# A minibinder against bacterial elongation factor Ts

The starting design is a 72-residue minibinder that lays two helices against bacterial elongation factor Ts.

Starting design: SEAERRRRRMVEELYRFLDDLIIALRKAFKEFLKENGLSEETAEELRKEFGKFIQSLIAIFNAMAEEIRQMQ

Target: MKKTANLEDIKKLRAETSAGVSDVTKALEEASNDLNKARELLKKRGAEIAEKKKERQTFEGIIDSYIHSNGKVGVLLSLLCETDFVARTDDFKSLAHEISMQIAAMEPSNVETLLKQAYIRDNSITIEQLIKQTIGKLGENIKVKEFTRFEL

Structure prediction before any mutation:
């Protein structure tokens, strides 16, 4: 009888990571079916995919704006991607909005500092890692070009 | 489901509340530092402690969001 635990482990990691069956199977094999090790390998794999895509040119994107409800804090963010199609997606727009809110609350001094901040809604990842997850999902390179934050 | 949508809306409201708090707390803290003429060394020590407080506040809100997500 085939190993049912391997199939269940594949389903579990696919649900957790949104990775393809081939990548999950390979990670489990490399990890000798250790789920925690396989998770670490899949995190590395997602980062490797994003690294390969990071050299792709990003000529499209959106300008996102966020005004905090008190009217005293405002953010403009330039978030770039490769095509206008991805720029119009809800996933891309949601990423831009989340980054704008992060900037409003946490006051990063520049893009480098922003990318290293822990994401407020999931402190286990940085903003850079949030962007890499979205690159993996959408299949296009994504970059923060610049932002500005005003405070009265 | 309707219950799931309600839980998601509550979590969204909770994080809006957190953002409001962080922005207000940072503003008040900056004014405290300005008004009291502290040495740069003392001000840096207070900023470090304030940063720890902000991180603790975020951790508490993340735990509350998880409680909301687990509601029946």
């Amino acid at each position: 009888m085939k190993k049912t635990a391997n199939l269940e482990d594949i389903k579990k990691l696919r649900a957790e990571t949104s990775a393809g069956v081939s990548d999950v199977t390979k990670a489990l094999e490399e990890a000798s079916n250790d789920l925690n090790k396989a998770r670490e390998l899949l995190k590395k794999r997602g980062a490797e995919i994003a690294e390969k895509k990071k050299e792709r040119q990003t000529f499209e994107g959106i300008i996102d704006s966020y005004i905090h409800s008190n009217g005293k804090v405002g953010v403009l963010l330039s978030l770039l991607c490769e095509t206008d199609f991805v720029a119009r997606t809800d996933d891309f727009k949601s990423l831009a909005h989340e980054i704008s809110m992060q900037i409003a609350a946490m006051e990063p001094s520049n893009v480098e500092t922003l990318l290293k901040q822990a994401y407020i809604r999931d402190n286990s990842i940085t903003i850079e890692q949030l962007i890499k997850q979205t690159i993996g999902k959408l299949g296009e390179n994504i970059k923060v070009k610049e932002f500005t934050r005003f405070e009265l | 489901s309707e219950a799931e949508r309600r839980r998601r809306r509550m979590v969204e409201e909770l994080y809006r509340f957190l953002d409001d708090l962080i922005i207000a707390l940072r503003k008040a803290f900056k004014e405290f530092l300005k008004e009291n003429g502290l040495s740069e060394e003392t001000a840096e020590e207070l900023r470090k402690e304030f940063g720890k407080f902000i991180q603790s506040l975020i951790a508490i809100f993340n735990a509350m969001a998880e409680e909301i997500r687990q509601m029946q």

On binder helix 1, Y15 rests on target I120 and R121, D20 hydrogen-bonds to target H68 and S69, and I22 and I23 cover the patch around target A105. Farther along, binder R26 meets the same patch, and K30 forms salt bridges with target E107 and E151. From helix 2, I54 and I58 lean on target M106, while I58 and N62 reach target I120.

All structures and binding outcomes here are computed predictions, not measurements. Mutations are always in the binder.

## Variant 1

Q: How would you describe the predicted impact of R26D on binding?

A: Strongly negative, most likely. Binder R26 hydrogen-bonds to the backbone of target A105 and lies against M106 and E107. With aspartate, no reliable pose emerges. It plausibly lacks the reach, and brings negative charge near target E107.

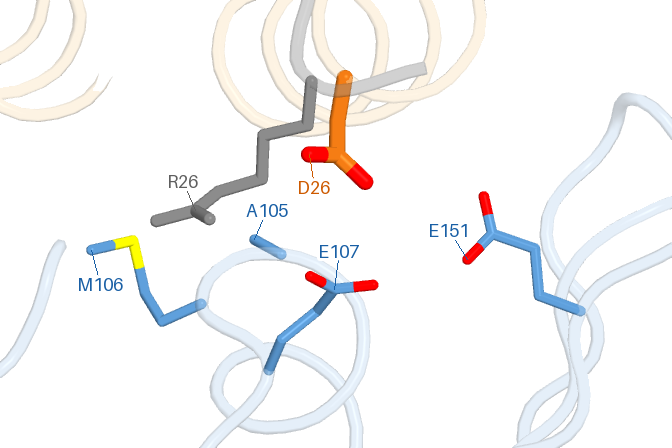
R26D beside target A105, M106, E107 and E151, with the old side chain gray, the new one orange and target residues blue. In every panel, a dashed line is a polar contact in that particular model; the discussion ignores those that don't recur across predictions.

## Variant 2

Q: Is the I23L variant predicted to bind more tightly than the starting design?

A: No, far less tightly. Binder I23 fits against target H68, A104 and A105, and the leucine version cannot be placed with confidence. Since both residues are hydrophobic and equal in size, isoleucine's branching near the backbone probably matters.

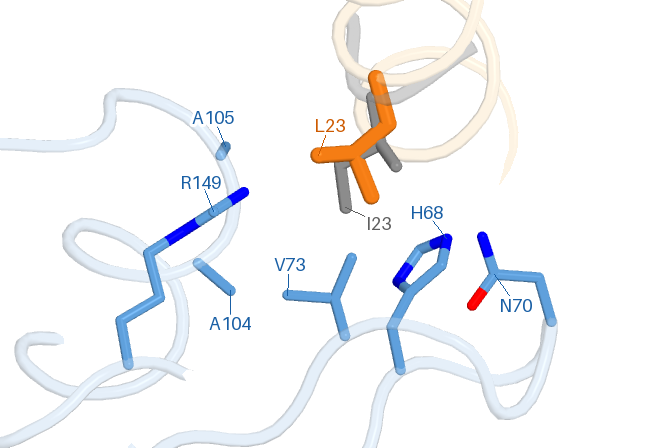
I23L among target H68, N70, V73, A104, A105 and R149.

## Variant 3

Q: Does D20K improve predicted binding, or is it a liability?

A: It's a serious liability. Binder D20 hydrogen-bonds to H68 and S69 in a target loop, whereas lysine leaves the binding mode uncertain. Its long, positive side chain cannot accept hydrogen bonds and may be a poor match for that loop.

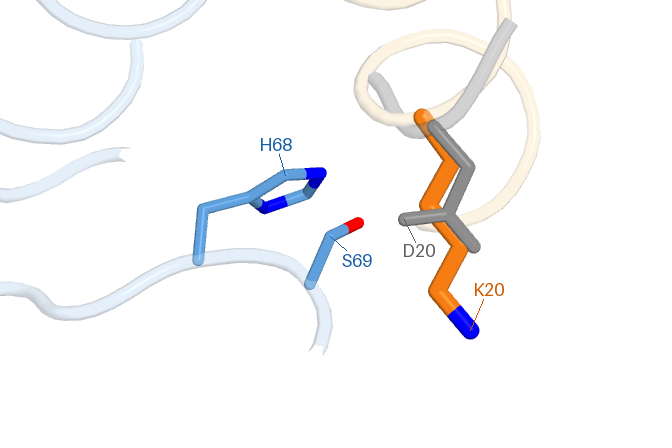
D20K beside target H68 and S69.

## Variant 4

Q: What impact is I22K expected to have on binding?

A: A very negative one. Binder I22 sits on target A105 and M106, and no convincing complex is found with lysine. The likely cost is burying a charge against nonpolar side chains.

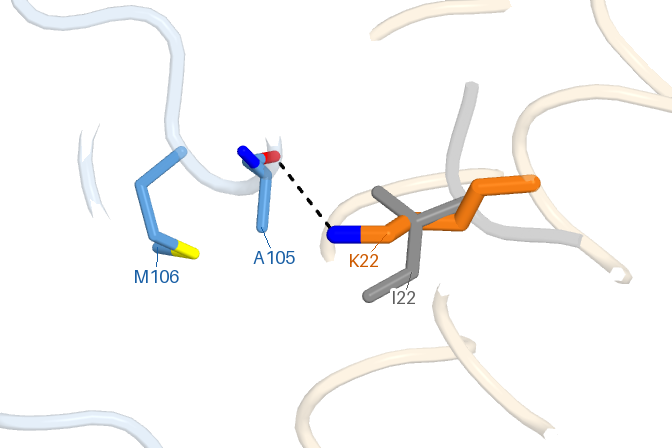
I22K beside target A105 and M106.

## Variant 5

Q: Is the Y15F variant predicted to bind more tightly than the starting design?

A: Yes, far more tightly, and Y15F is carried forward. The ring loses its hydroxyl but still lies on target I120 and R121. Elsewhere, binder L18 now meets target I120, and binder N62 contacts target N123 and hydrogen-bonds to its backbone. Shedding the hydroxyl may let both helices settle against this loop.

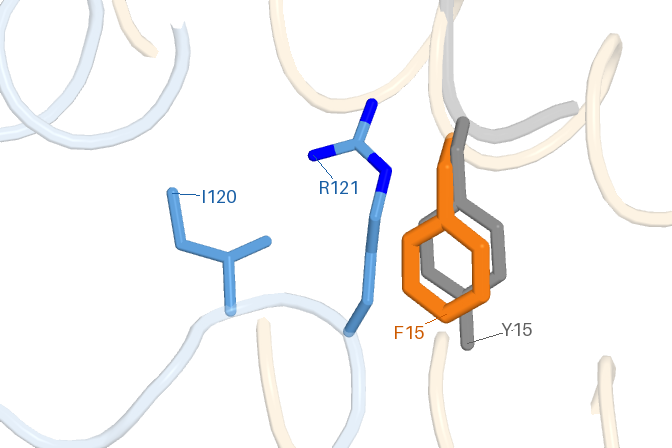
Y15F beside target I120 and R121.

## Variant 6

Q: Does F15L help modelled binding, or is it a liability?

A: It's a major liability relative to the Y15F design. Leucine keeps the contact with target R121 but not I120. Binder N62 also loses its hydrogen bond to target N123, and the contacts of binder R26 shift. A broad, nonpolar ring seems to fit here better than a smaller, branched side chain.

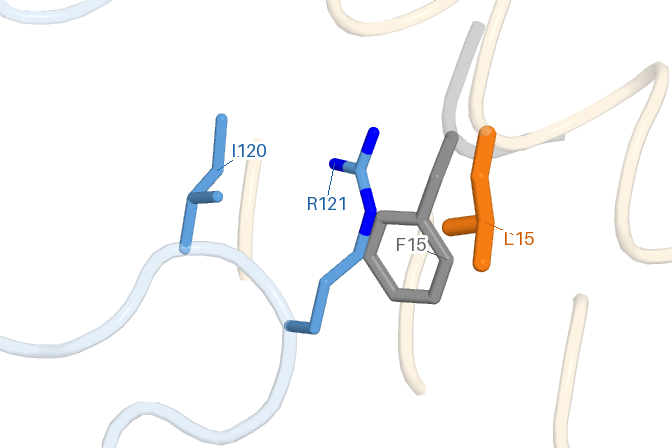
F15L beside target I120 and R121.

## Variant 7

Q: How would you describe the predicted impact of D20S?

A: Negligible, most likely, so D20 stays. Serine retains the hydrogen bond to target H68 and gives up the one to S69, while binder R26 slips off target M106. Apparently a small polar residue is enough, even without a negative charge.

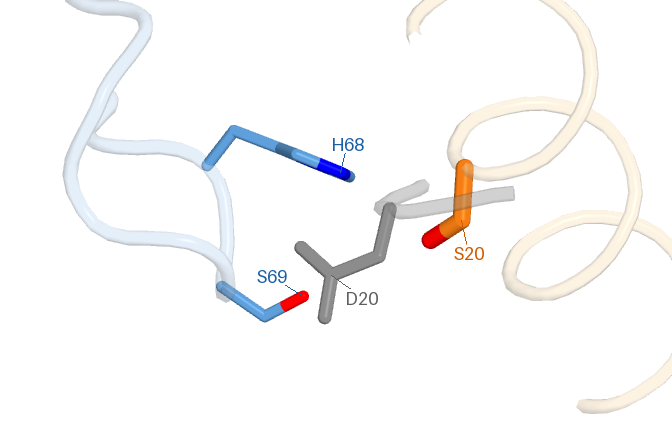
D20S beside target H68 and S69.

## Variant 8

Q: Is the D20R variant expected to bind more tightly than the best design so far?

A: No, less tightly. Arginine rests against target H68 without aspartate's hydrogen bonds. Binder K27 loses its bond to the backbone of target L152, and binder R26 trades target A105 and M106 for a salt bridge with E107. As with lysine, a long cation appears ill suited to position 20.

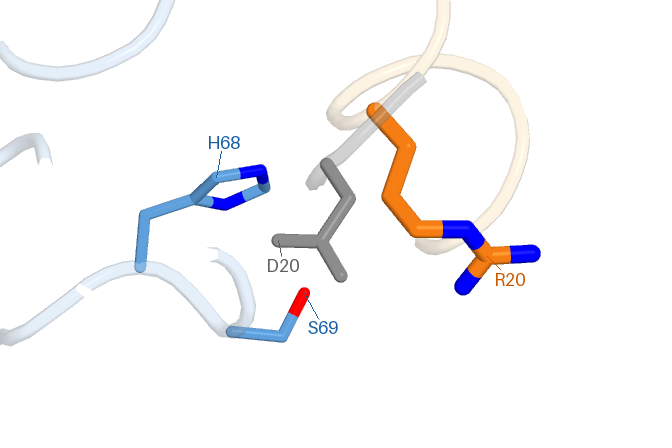
D20R beside target H68 and S69.

## Variant 9

Q: Does E31K improve computed binding, or is it a liability?

A: Neither; it's neutral and is not kept. Position 31 makes no lasting target contact with either charge. Binder R26 again exchanges target A105 and M106 for the E107 salt bridge, which suggests that this exchange costs little.

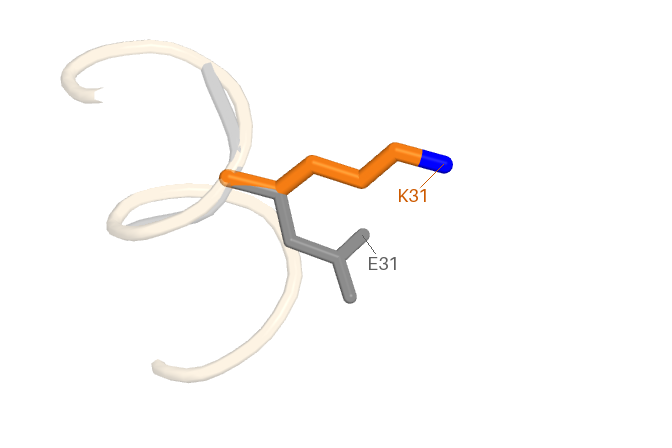
E31K, with the old binder laid onto the new pose and no target residue near enough to draw.

## Variant 10

Q: What is the expected impact of R26Y on binding?

A: Negative, most likely. Arginine bonds to the backbone of target A105 and touches M106. With tyrosine the binder sits differently: the new residue lies on target M106 and I120 and hydrogen-bonds to N123 and the I120 backbone. The rigid ring may be unable to support the original arrangement as flexible arginine does.

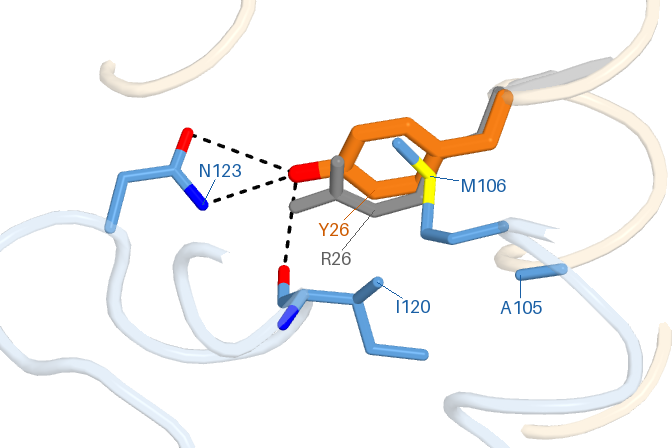
R26Y with target A105, M106, I120 and N123, the old binder laid onto the new pose.

## Variant 11

Q: Is the D20L variant predicted to bind more tightly than the best design so far?

A: No, much less tightly. Leucine touches target H68 but cannot hydrogen-bond to it or to S69, and binder N62 loses its bond to target N123. Together, the substitutions at position 20 point to a need for a short hydrogen-bonding side chain.

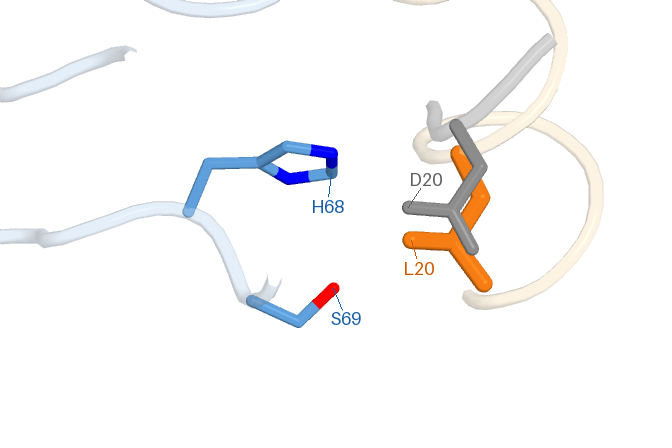
D20L beside target H68 and S69.

## Variant 12

Q: Does N62S improve predicted binding, or is it a liability?

A: It's a liability. Asparagine hydrogen-bonds to the backbone of target I120 and N123, which serine only grazes. Binder L18 and I58 also lose contact with target I120. Serine is probably too short to hold this loop close.

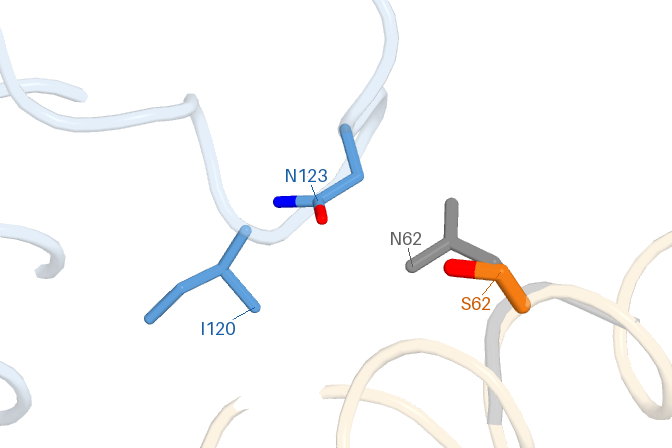
N62S with target I120 and N123, the old binder laid onto the new pose.

## Variant 13

Q: How would you describe the predicted impact of D19Y?

A: Positive, most likely, and D19Y joins Y15F in the best design so far. Aspartate only brushes the target, whereas tyrosine nestles against target M101, A105, I120 and R121. Binder E12 also gains a salt bridge with target R121. The ring appears to fill a largely nonpolar space that a short carboxylate leaves unused.

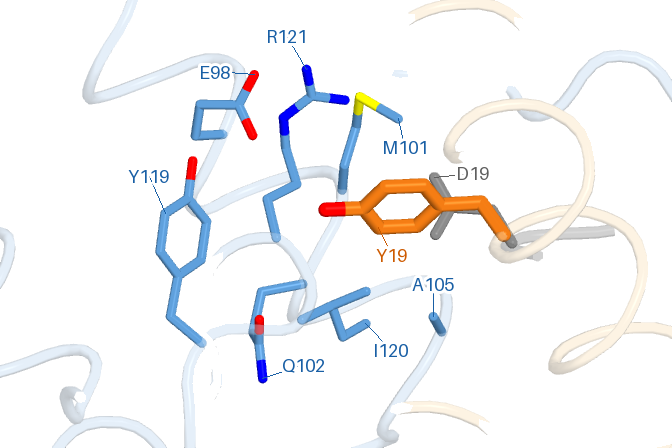
D19Y among target residues including M101, A105, I120 and R121.

## Variant 14

Q: Is the Q55M variant expected to bind more tightly than the Y15F/D19Y design?

A: No, about as tightly, so Q55 stays. Glutamine and methionine both merely skim target M106 and A118. Added hydrophobicity presumably earns little without close contact.

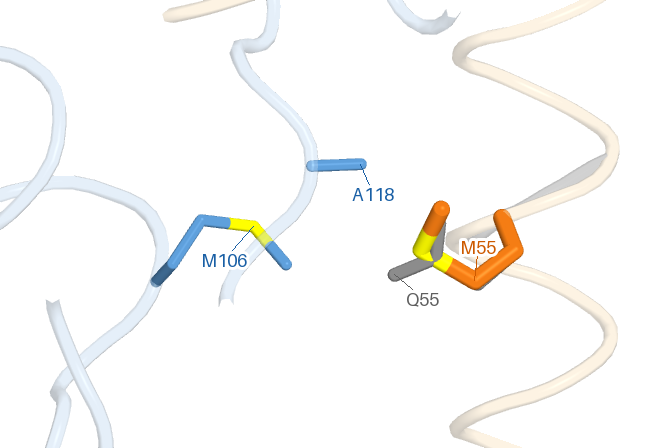
Q55M beside target M106 and A118.

## Variant 15

Q: Does I58D improve modelled binding, or is it a liability?

A: It's a liability. Isoleucine presses on target M106, I120 and N123, while aspartate keeps only I120. Lost packing and a charge in greasy surroundings probably both contribute.

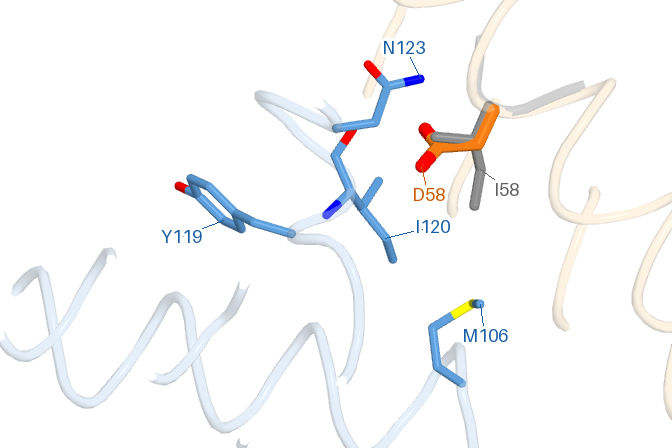
I58D beside target M106, Y119, I120 and N123.

## Variant 16

Q: What impact is K27M predicted to have on binding?

A: A negligible one, and K27 stays. Lysine's hydrogen bond to the backbone of target L152 gives way to methionine lying against target K72 and E151. Binder K30 gains packing on target E151, but binder D20 loses its bond to target H68, and binder N62 its packing on target N123. The gains and losses may cancel.

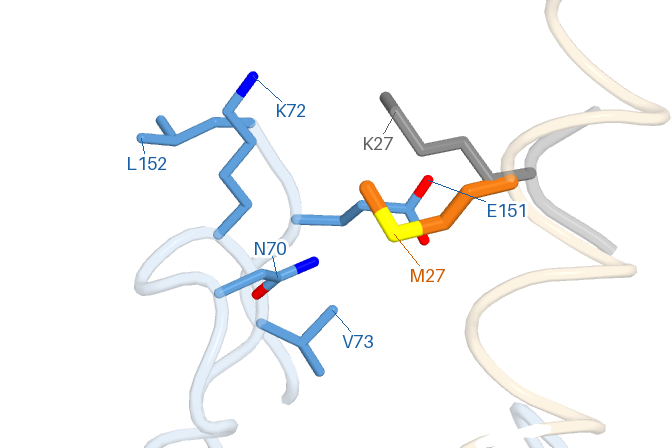
K27M among target N70, K72, V73, E151 and L152.

## Variant 17

Q: Is the E12D variant predicted to bind more tightly than the best design so far?

A: No, about as tightly, and it is not adopted. Both acids form a salt bridge with target R121, so this pairing seems to tolerate a shorter side chain.

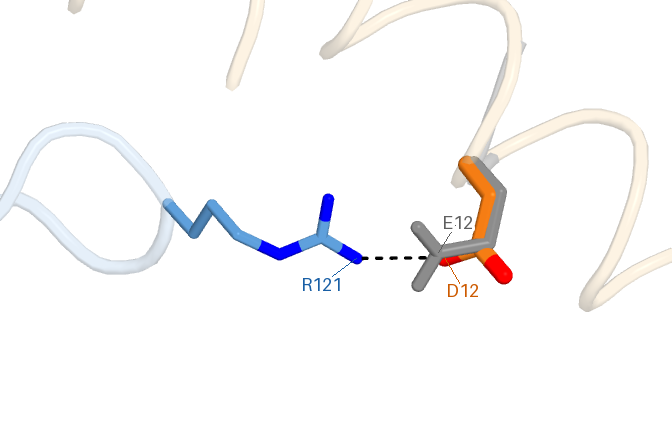
E12D beside target R121.

## What this target wants from a binder

The best design overall is Y15F/D19Y, which has a confidently modelled interface and is predicted to bind far better than the start.

Final design: SEAERRRRRMVEELFRFLYDLIIALRKAFKEFLKENGLSEETAEELRKEFGKFIQSLIAIFNAMAEEIRQMQ

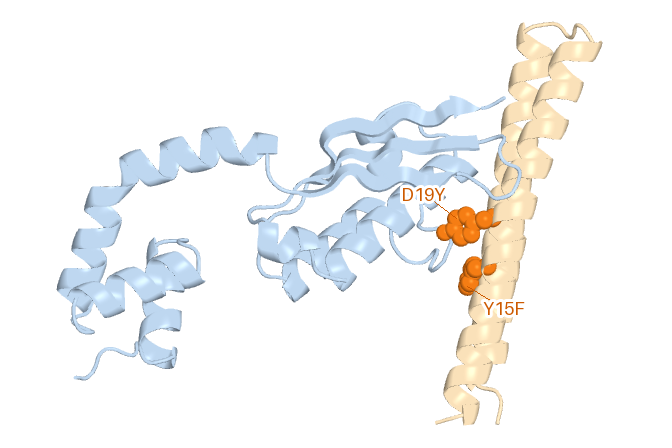
The final complex, with the target pale blue, the binder pale orange and the Y15F/D19Y side chains as orange spheres.

The predictions favor a hydrophobic binder face over target M101, A104, A105, M106 and I120. On the binder, that means phenylalanine at 15, tyrosine at 19 and isoleucine at 22, 23 and 58, with further contacts from the untested L18 and I54.

Around this core, they favor polar side chains of suitable reach: aspartate or serine at binder position 20 for target H68, arginine at 26 near target E107, and asparagine at 62 for the backbone of target I120 and N123. Binder positions 12, 27, 31 and 55 each tolerate the one substitution tried.

Predicted binding suffers from charges in the core (I22K, I58D), long cationic or nonpolar residues at 20, aspartate or tyrosine at 26, and a shorter side chain at 62. Even leucine is best avoided at 15 and 23, where shape appears to matter as well as hydrophobicity.